# Shaping a minibinder against a putative pterin-4-alpha-carbinolamine dehydratase

The target is the putative pterin-4-alpha-carbinolamine dehydratase of Halorhodospira halophila.

Target sequence: MSLTDKTCVPCQGGVAPMDRQQAEQMLVQVPEWSLDTDARMIYRRFKFRNFIDALSFVNRVTEVAEAEDHHPDILLGYGYAEVRIQTHKIEGLHENDFILAAKVDALGA

Starting binder sequence: SSDRELLRERRAGKYTISLYYDRRRGEYEVEIFNRATDSRMRIYLEFPRSRSVRENFMLGSKFSFTIEFPRS

All structures and effects on binding described here are computed predictions, not laboratory measurements.

## The binder's fourth strand and the loop after it

The first variant, F47A, changes a binder loop residue that rests against the target's Phe51 and Tyr78. It ranks worse than the starting design, which remains the parent sequence. With Ala47, the binder can no longer be placed reliably on the target, suggesting that a methyl group offers too little hydrophobic surface to this aromatic patch.

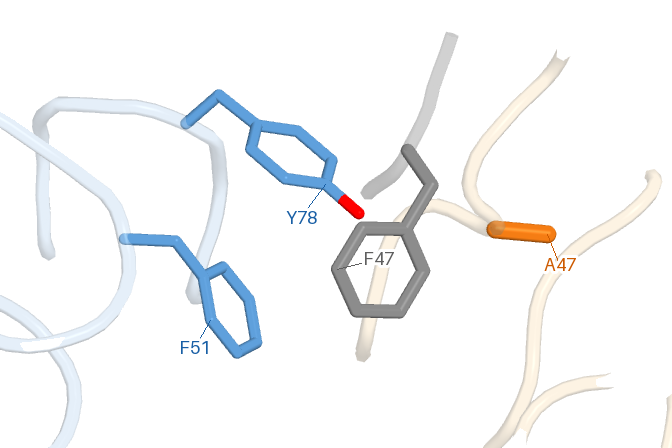
F47A beside target Phe51 and Tyr78, with the old side chain in gray, the new one in orange and target residues in blue. In every panel, a dashed line is a polar contact in that particular model; the description keeps to bonds found in a majority of the models.

M41V alters the binder's fourth strand, where Met41 lies against the target's Thr62, His71, Pro72 and Ile74. The mutation is predicted to be damaging, and Met41 stays. No dependable model of the complex emerges. The short, branched valine probably cannot reach the surface that a long, flexible methionine covers.

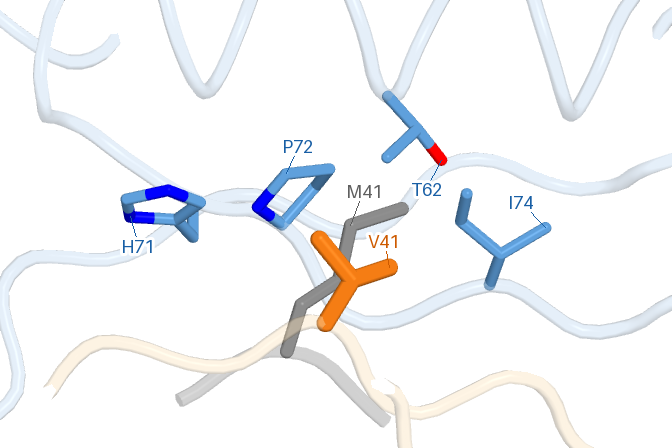
M41V with target Thr62, His71, Pro72 and Ile74.

## Around the target's Phe51 and Leu75

On the binder's fifth strand, E55L replaces a glutamate that contacts the target's Phe51. This variant ranks better and becomes the parent sequence. The new leucine touches both Phe51 and the target's own Leu55, and a nonpolar side chain may suit these neighbors in this sequence background. Other contacts also shift and could contribute: binder Asn56 gains a backbone hydrogen bond to target Asn59, binder Met58 settles against that asparagine, and binder Val53 leaves target Tyr78.

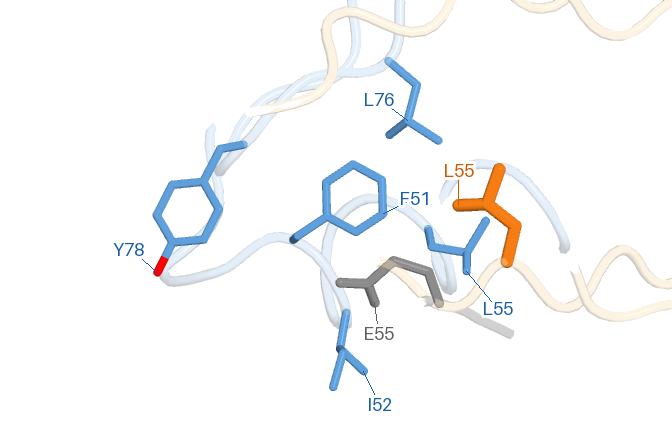
E55L among target Phe51, Ile52, Leu55, Leu76 and Tyr78.

E46Q removes the charge from binder Glu46, a fourth-strand residue that touches the target's Leu75, pairs backbone to backbone with its Leu76 and hydrogen-bonds to its Tyr80. The ranking is essentially unchanged, so the parent sequence stands. Gln46 keeps all these interactions, which suggests that the charge is dispensable. Elsewhere, binder Ser39 gains a hydrogen bond to target Asp69, and binder Pro48 loses contact with target Tyr78.

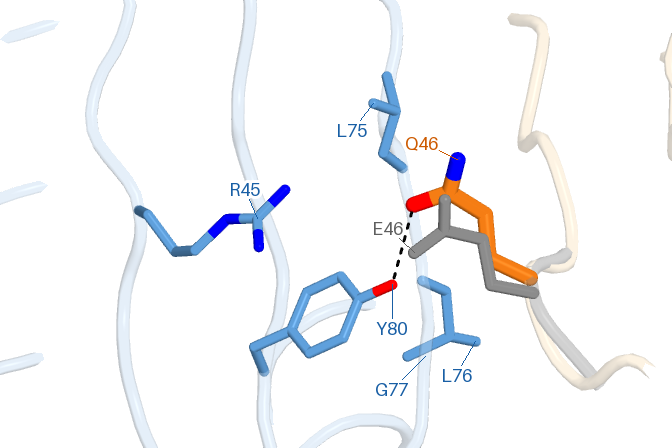
E46Q with target Arg45, Leu75, Leu76, Gly77 and Tyr80.

E46Y puts an aromatic ring in place of the same glutamate, beside target Leu75, Leu76 and Tyr80. The variant is predicted to bind worse and is set aside. Tyr46 still touches Leu75 and makes backbone hydrogen bonds with target Leu76 and Tyr78, but the bond to Tyr80 disappears. Binder Ile43 also loses target Ile74, and binder Asn56 loses its bond to target Asn59. The bulky ring may nudge the strand out of its preferred position.

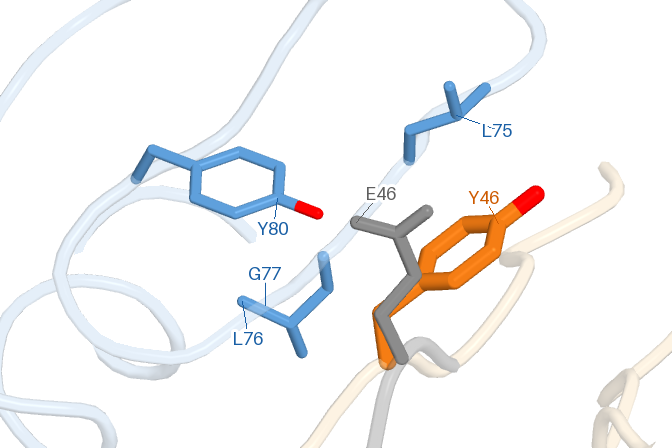
E46Y with target Leu75, Leu76, Gly77 and Tyr80.

E46V+L55S+M58T changes that glutamate along with binder Leu55, which contacts target Phe51 and Leu55, and binder Met58, which leans on target Asn59. The combination is predicted to be tolerated, without gain, and is not carried forward. Val46 retains the Leu75 contact and backbone pairing but not the Tyr80 bond, Ser55 only grazes its neighbors, and Thr58 keeps just the backbone bond to Asn59. New contacts may offset these losses: binder Val53 returns to target Tyr78, and binder Gly60 forms a backbone hydrogen bond to target Glu63.

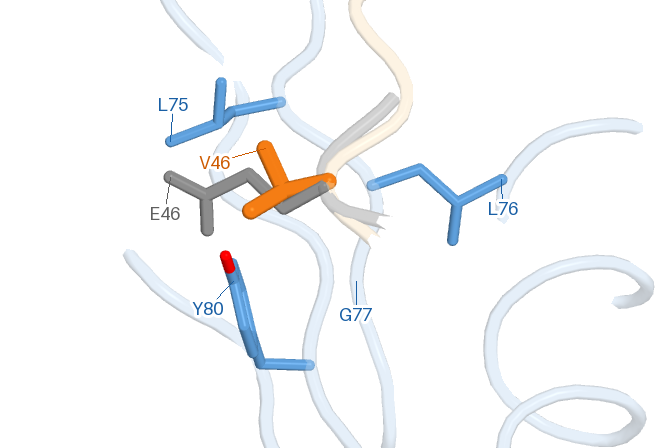
E46V with target Leu75, Leu76, Gly77 and Tyr80.

L45V+N56E+F63Y spans three binder strands. Leu45 touches target Leu76, Asn56 has a backbone hydrogen bond to target Asn59, and Phe63 makes no lasting target contact. Together the mutations are predicted to be advantageous, and all enter the parent sequence. Val45 now contacts target Phe51, Glu56 preserves the backbone bond, and Tyr63 still has no regular partner on the target. A better hydrophobic fit at position 45 is plausible, but the gain cannot be assigned to any single mutation.

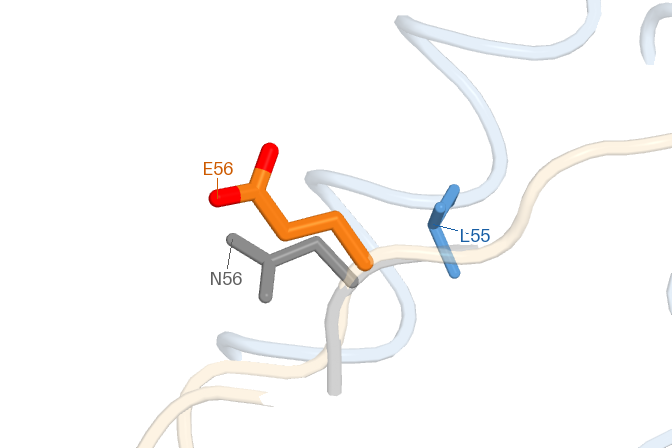
N56E beside target Leu55.

E46S shortens binder Glu46, which still contacts target Leu75, Leu76 and Tyr80. The variant is predicted to bind better and becomes the parent sequence. Ser46 keeps only the backbone pairing with Leu76, so the contacts alone do not explain the gain. Since glutamine is neutral, valine is tolerated in combination and tyrosine ranks worse, one reading is that the backbone does the work here and a small side chain interferes least.

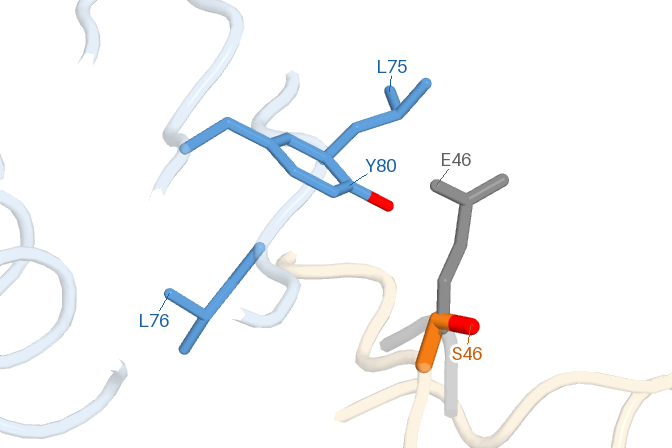
E46S with target Leu75, Leu76 and Tyr80.

## The target's helical face and adjoining loop

S39L enlarges a residue on the binder's fourth strand that only brushes Asp69 and His71 in a target loop. It ranks worse, and Ser39 is retained. Leucine engages those residues no more closely, while target Glu66 gains a contact with binder Leu59 and loses its packing against binder Tyr15. A hydrophobic side chain probably has little to offer this polar edge.

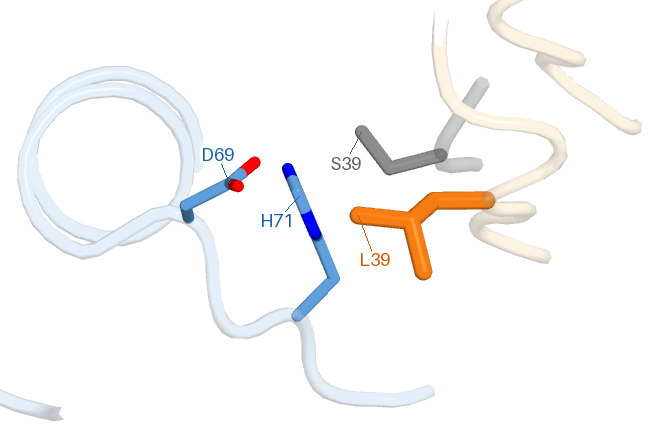
S39L near target Asp69 and His71.

R4D+M58R+L59I combines a mutation at binder Arg4, which has no consistent target contact, with two on the fifth strand. There, Met58 touches target Asn59 and forms a backbone hydrogen bond to it, while Leu59 skims target Thr62. The variant ranks slightly better and is adopted. Arg58 keeps the Asn59 interactions and adds a backbone hydrogen bond to Thr62, Ile59 rests on target Glu66, and Asp4 remains unengaged. Binder Met41 loses contact with target Ile74. Closer contact along the helix may explain the small gain, though the mutations' separate contributions are unknown.

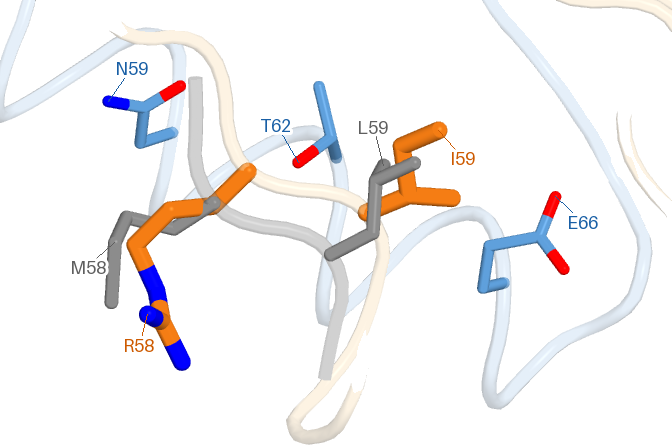
M58R+L59I with target Asn59, Thr62 and Glu66.

F47L returns to the binder loop, where Phe47 no longer holds a stable target contact in the current parent sequence. The mutation is predicted to be advantageous and is kept. Leu47 restores contact with target Phe51. Taken with the earlier alanine result, this suggests that the position needs a substantial hydrophobic side chain, and that leucine fits the present interface more easily than a rigid ring.

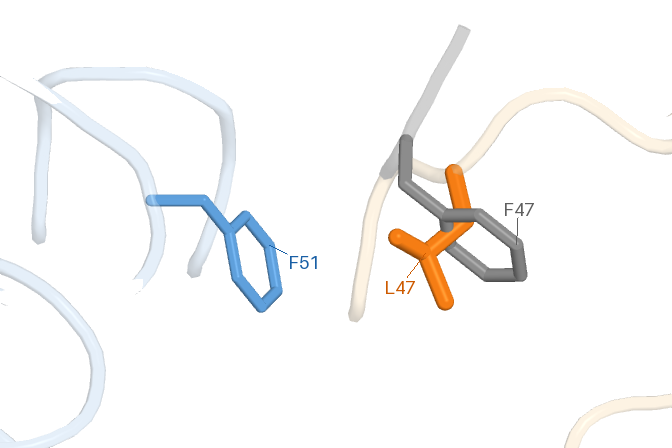
F47L beside target Phe51.

S61K adds a positive charge at binder Ser61, a loop residue without a persistent target partner. Predicted binding stays about the same, and the parent sequence is unchanged. Lys61 makes only glancing contact with target Glu63, while binder Asn34 gains a hydrogen bond to target Glu66. The opposite charges probably meet too loosely to matter.

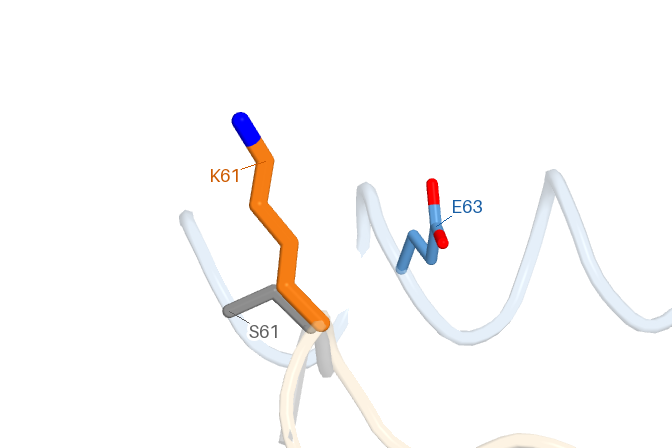
S61K near target Glu63.

## The center of the interface and its margins

I43F+E56A+F57S alters the binder's fourth and fifth strands. Ile43 sits among target Val58, Ile74 and Leu76, Glu56 makes a backbone hydrogen bond to target Asn59, and Phe57 covers target Leu55. This variant ranks far worse and is discarded. The prediction gives no trustworthy arrangement of the complex. Phenylalanine may crowd the space at position 43, and serine may leave a hydrophobic gap at 57, but the blame cannot be divided among the three mutations.

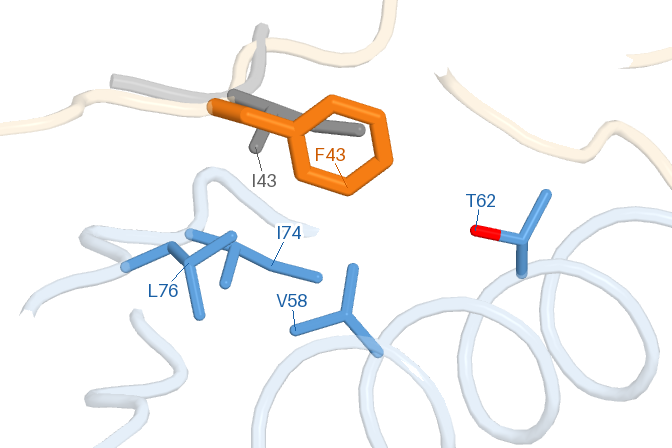
I43F among target Val58, Thr62, Ile74 and Leu76.

R58T replaces binder Arg58, which lies against target Asn59 and has backbone hydrogen bonds to it and to Thr62. The mutation is predicted to be neutral, so Arg58 stays. Thr58 maintains the Asn59 interactions but drops the Thr62 bond, suggesting that arginine itself is not essential. Binder Asn34, Ser39 and Met41 gain interactions with target Glu66, Asp69 and Ile74, respectively, while binder Tyr44 loses target Leu75.

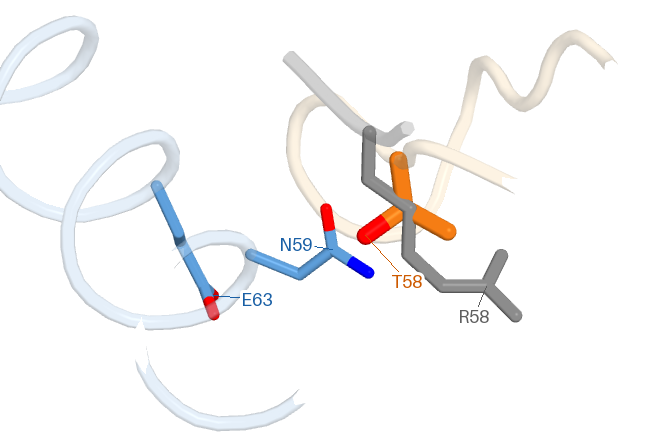
R58T with target Asn59 and Glu63.

L55E restores the starting glutamate where binder Leu55 touches target Phe51 and Leu55. It ranks about level with the parent sequence, which keeps its leucine. Glu55 reaches both target residues, presumably through its methylene groups. Binder Tyr44 trades target Leu75 for Asp73, binder Glu56 loses its bond to target Asn59, and binder Asn34 and Met41 pick up target Glu66 and Ala65, respectively. Leucine's earlier advantage therefore seems to depend on the surrounding sequence.

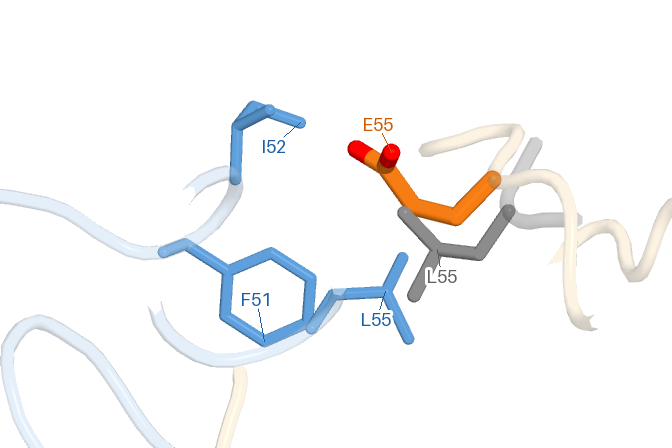
L55E with target Phe51, Ile52 and Leu55.

S2P changes a loop residue near the binder's amino terminus that makes no sustained contact with the target. It is predicted to be tolerated but brings no improvement, and is not kept. Pro2 likewise stays out of the interface, which probably explains the result, although binder Asn34 again gains a hydrogen bond to target Glu66.

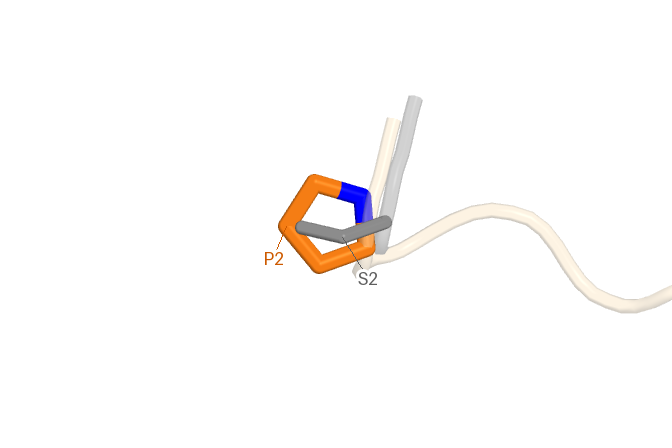
S2P, with no target residue near enough to be drawn.

## The interface as a whole

The best design carries R4D+L45V+E46S+F47L+E55L+N56E+M58R+L59I+F63Y. It ranks far better than the starting design, and its interface is predicted with confidence.

Final binder sequence: SSDDELLRERRAGKYTISLYYDRRRGEYEVEIFNRATDSRMRIYVSLPRSRSVRLEFRIGSKYSFTIEFPRS

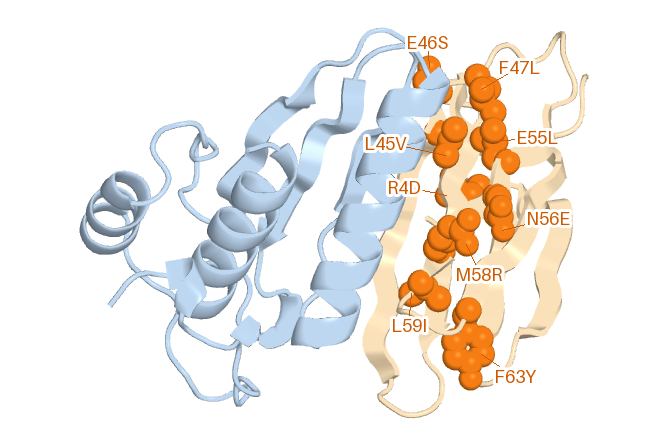
The final complex, with the target in pale blue, the binder in pale orange and side chains that differ from the start as orange spheres.

The predictions favor a binder whose fourth strand pairs with the target's Ile74 and Leu76 through the backbones of Arg42, Tyr44 and Ser46. Hydrophobic side chains accompany this pairing: a long Met41 against target Thr62 and His71, and a branched Ile43 among target Val58, Ile74 and Leu76. At binder position 46, the small serine ranks best of the residues tried.

The target's Phe51 and Leu55 form a nonpolar patch covered by binder Val45, Leu47, Leu55 and Phe57. Leucine is favored at 47, while 55 also accepts glutamate in the final background. Farther along the helix, binder positions 56 and 58 make backbone hydrogen bonds to target Asn59 and allow more than one kind of side chain, and binder Tyr15 and Ile59 meet target Glu66.

The predictions argue against shortening binder Met41 to valine, trimming position 47 to alanine, placing a bulky tyrosine at 46 or putting leucine on the polar edge at 39. They argue most strongly against the combination that enlarges Ile43 while cutting back Glu56 and Phe57.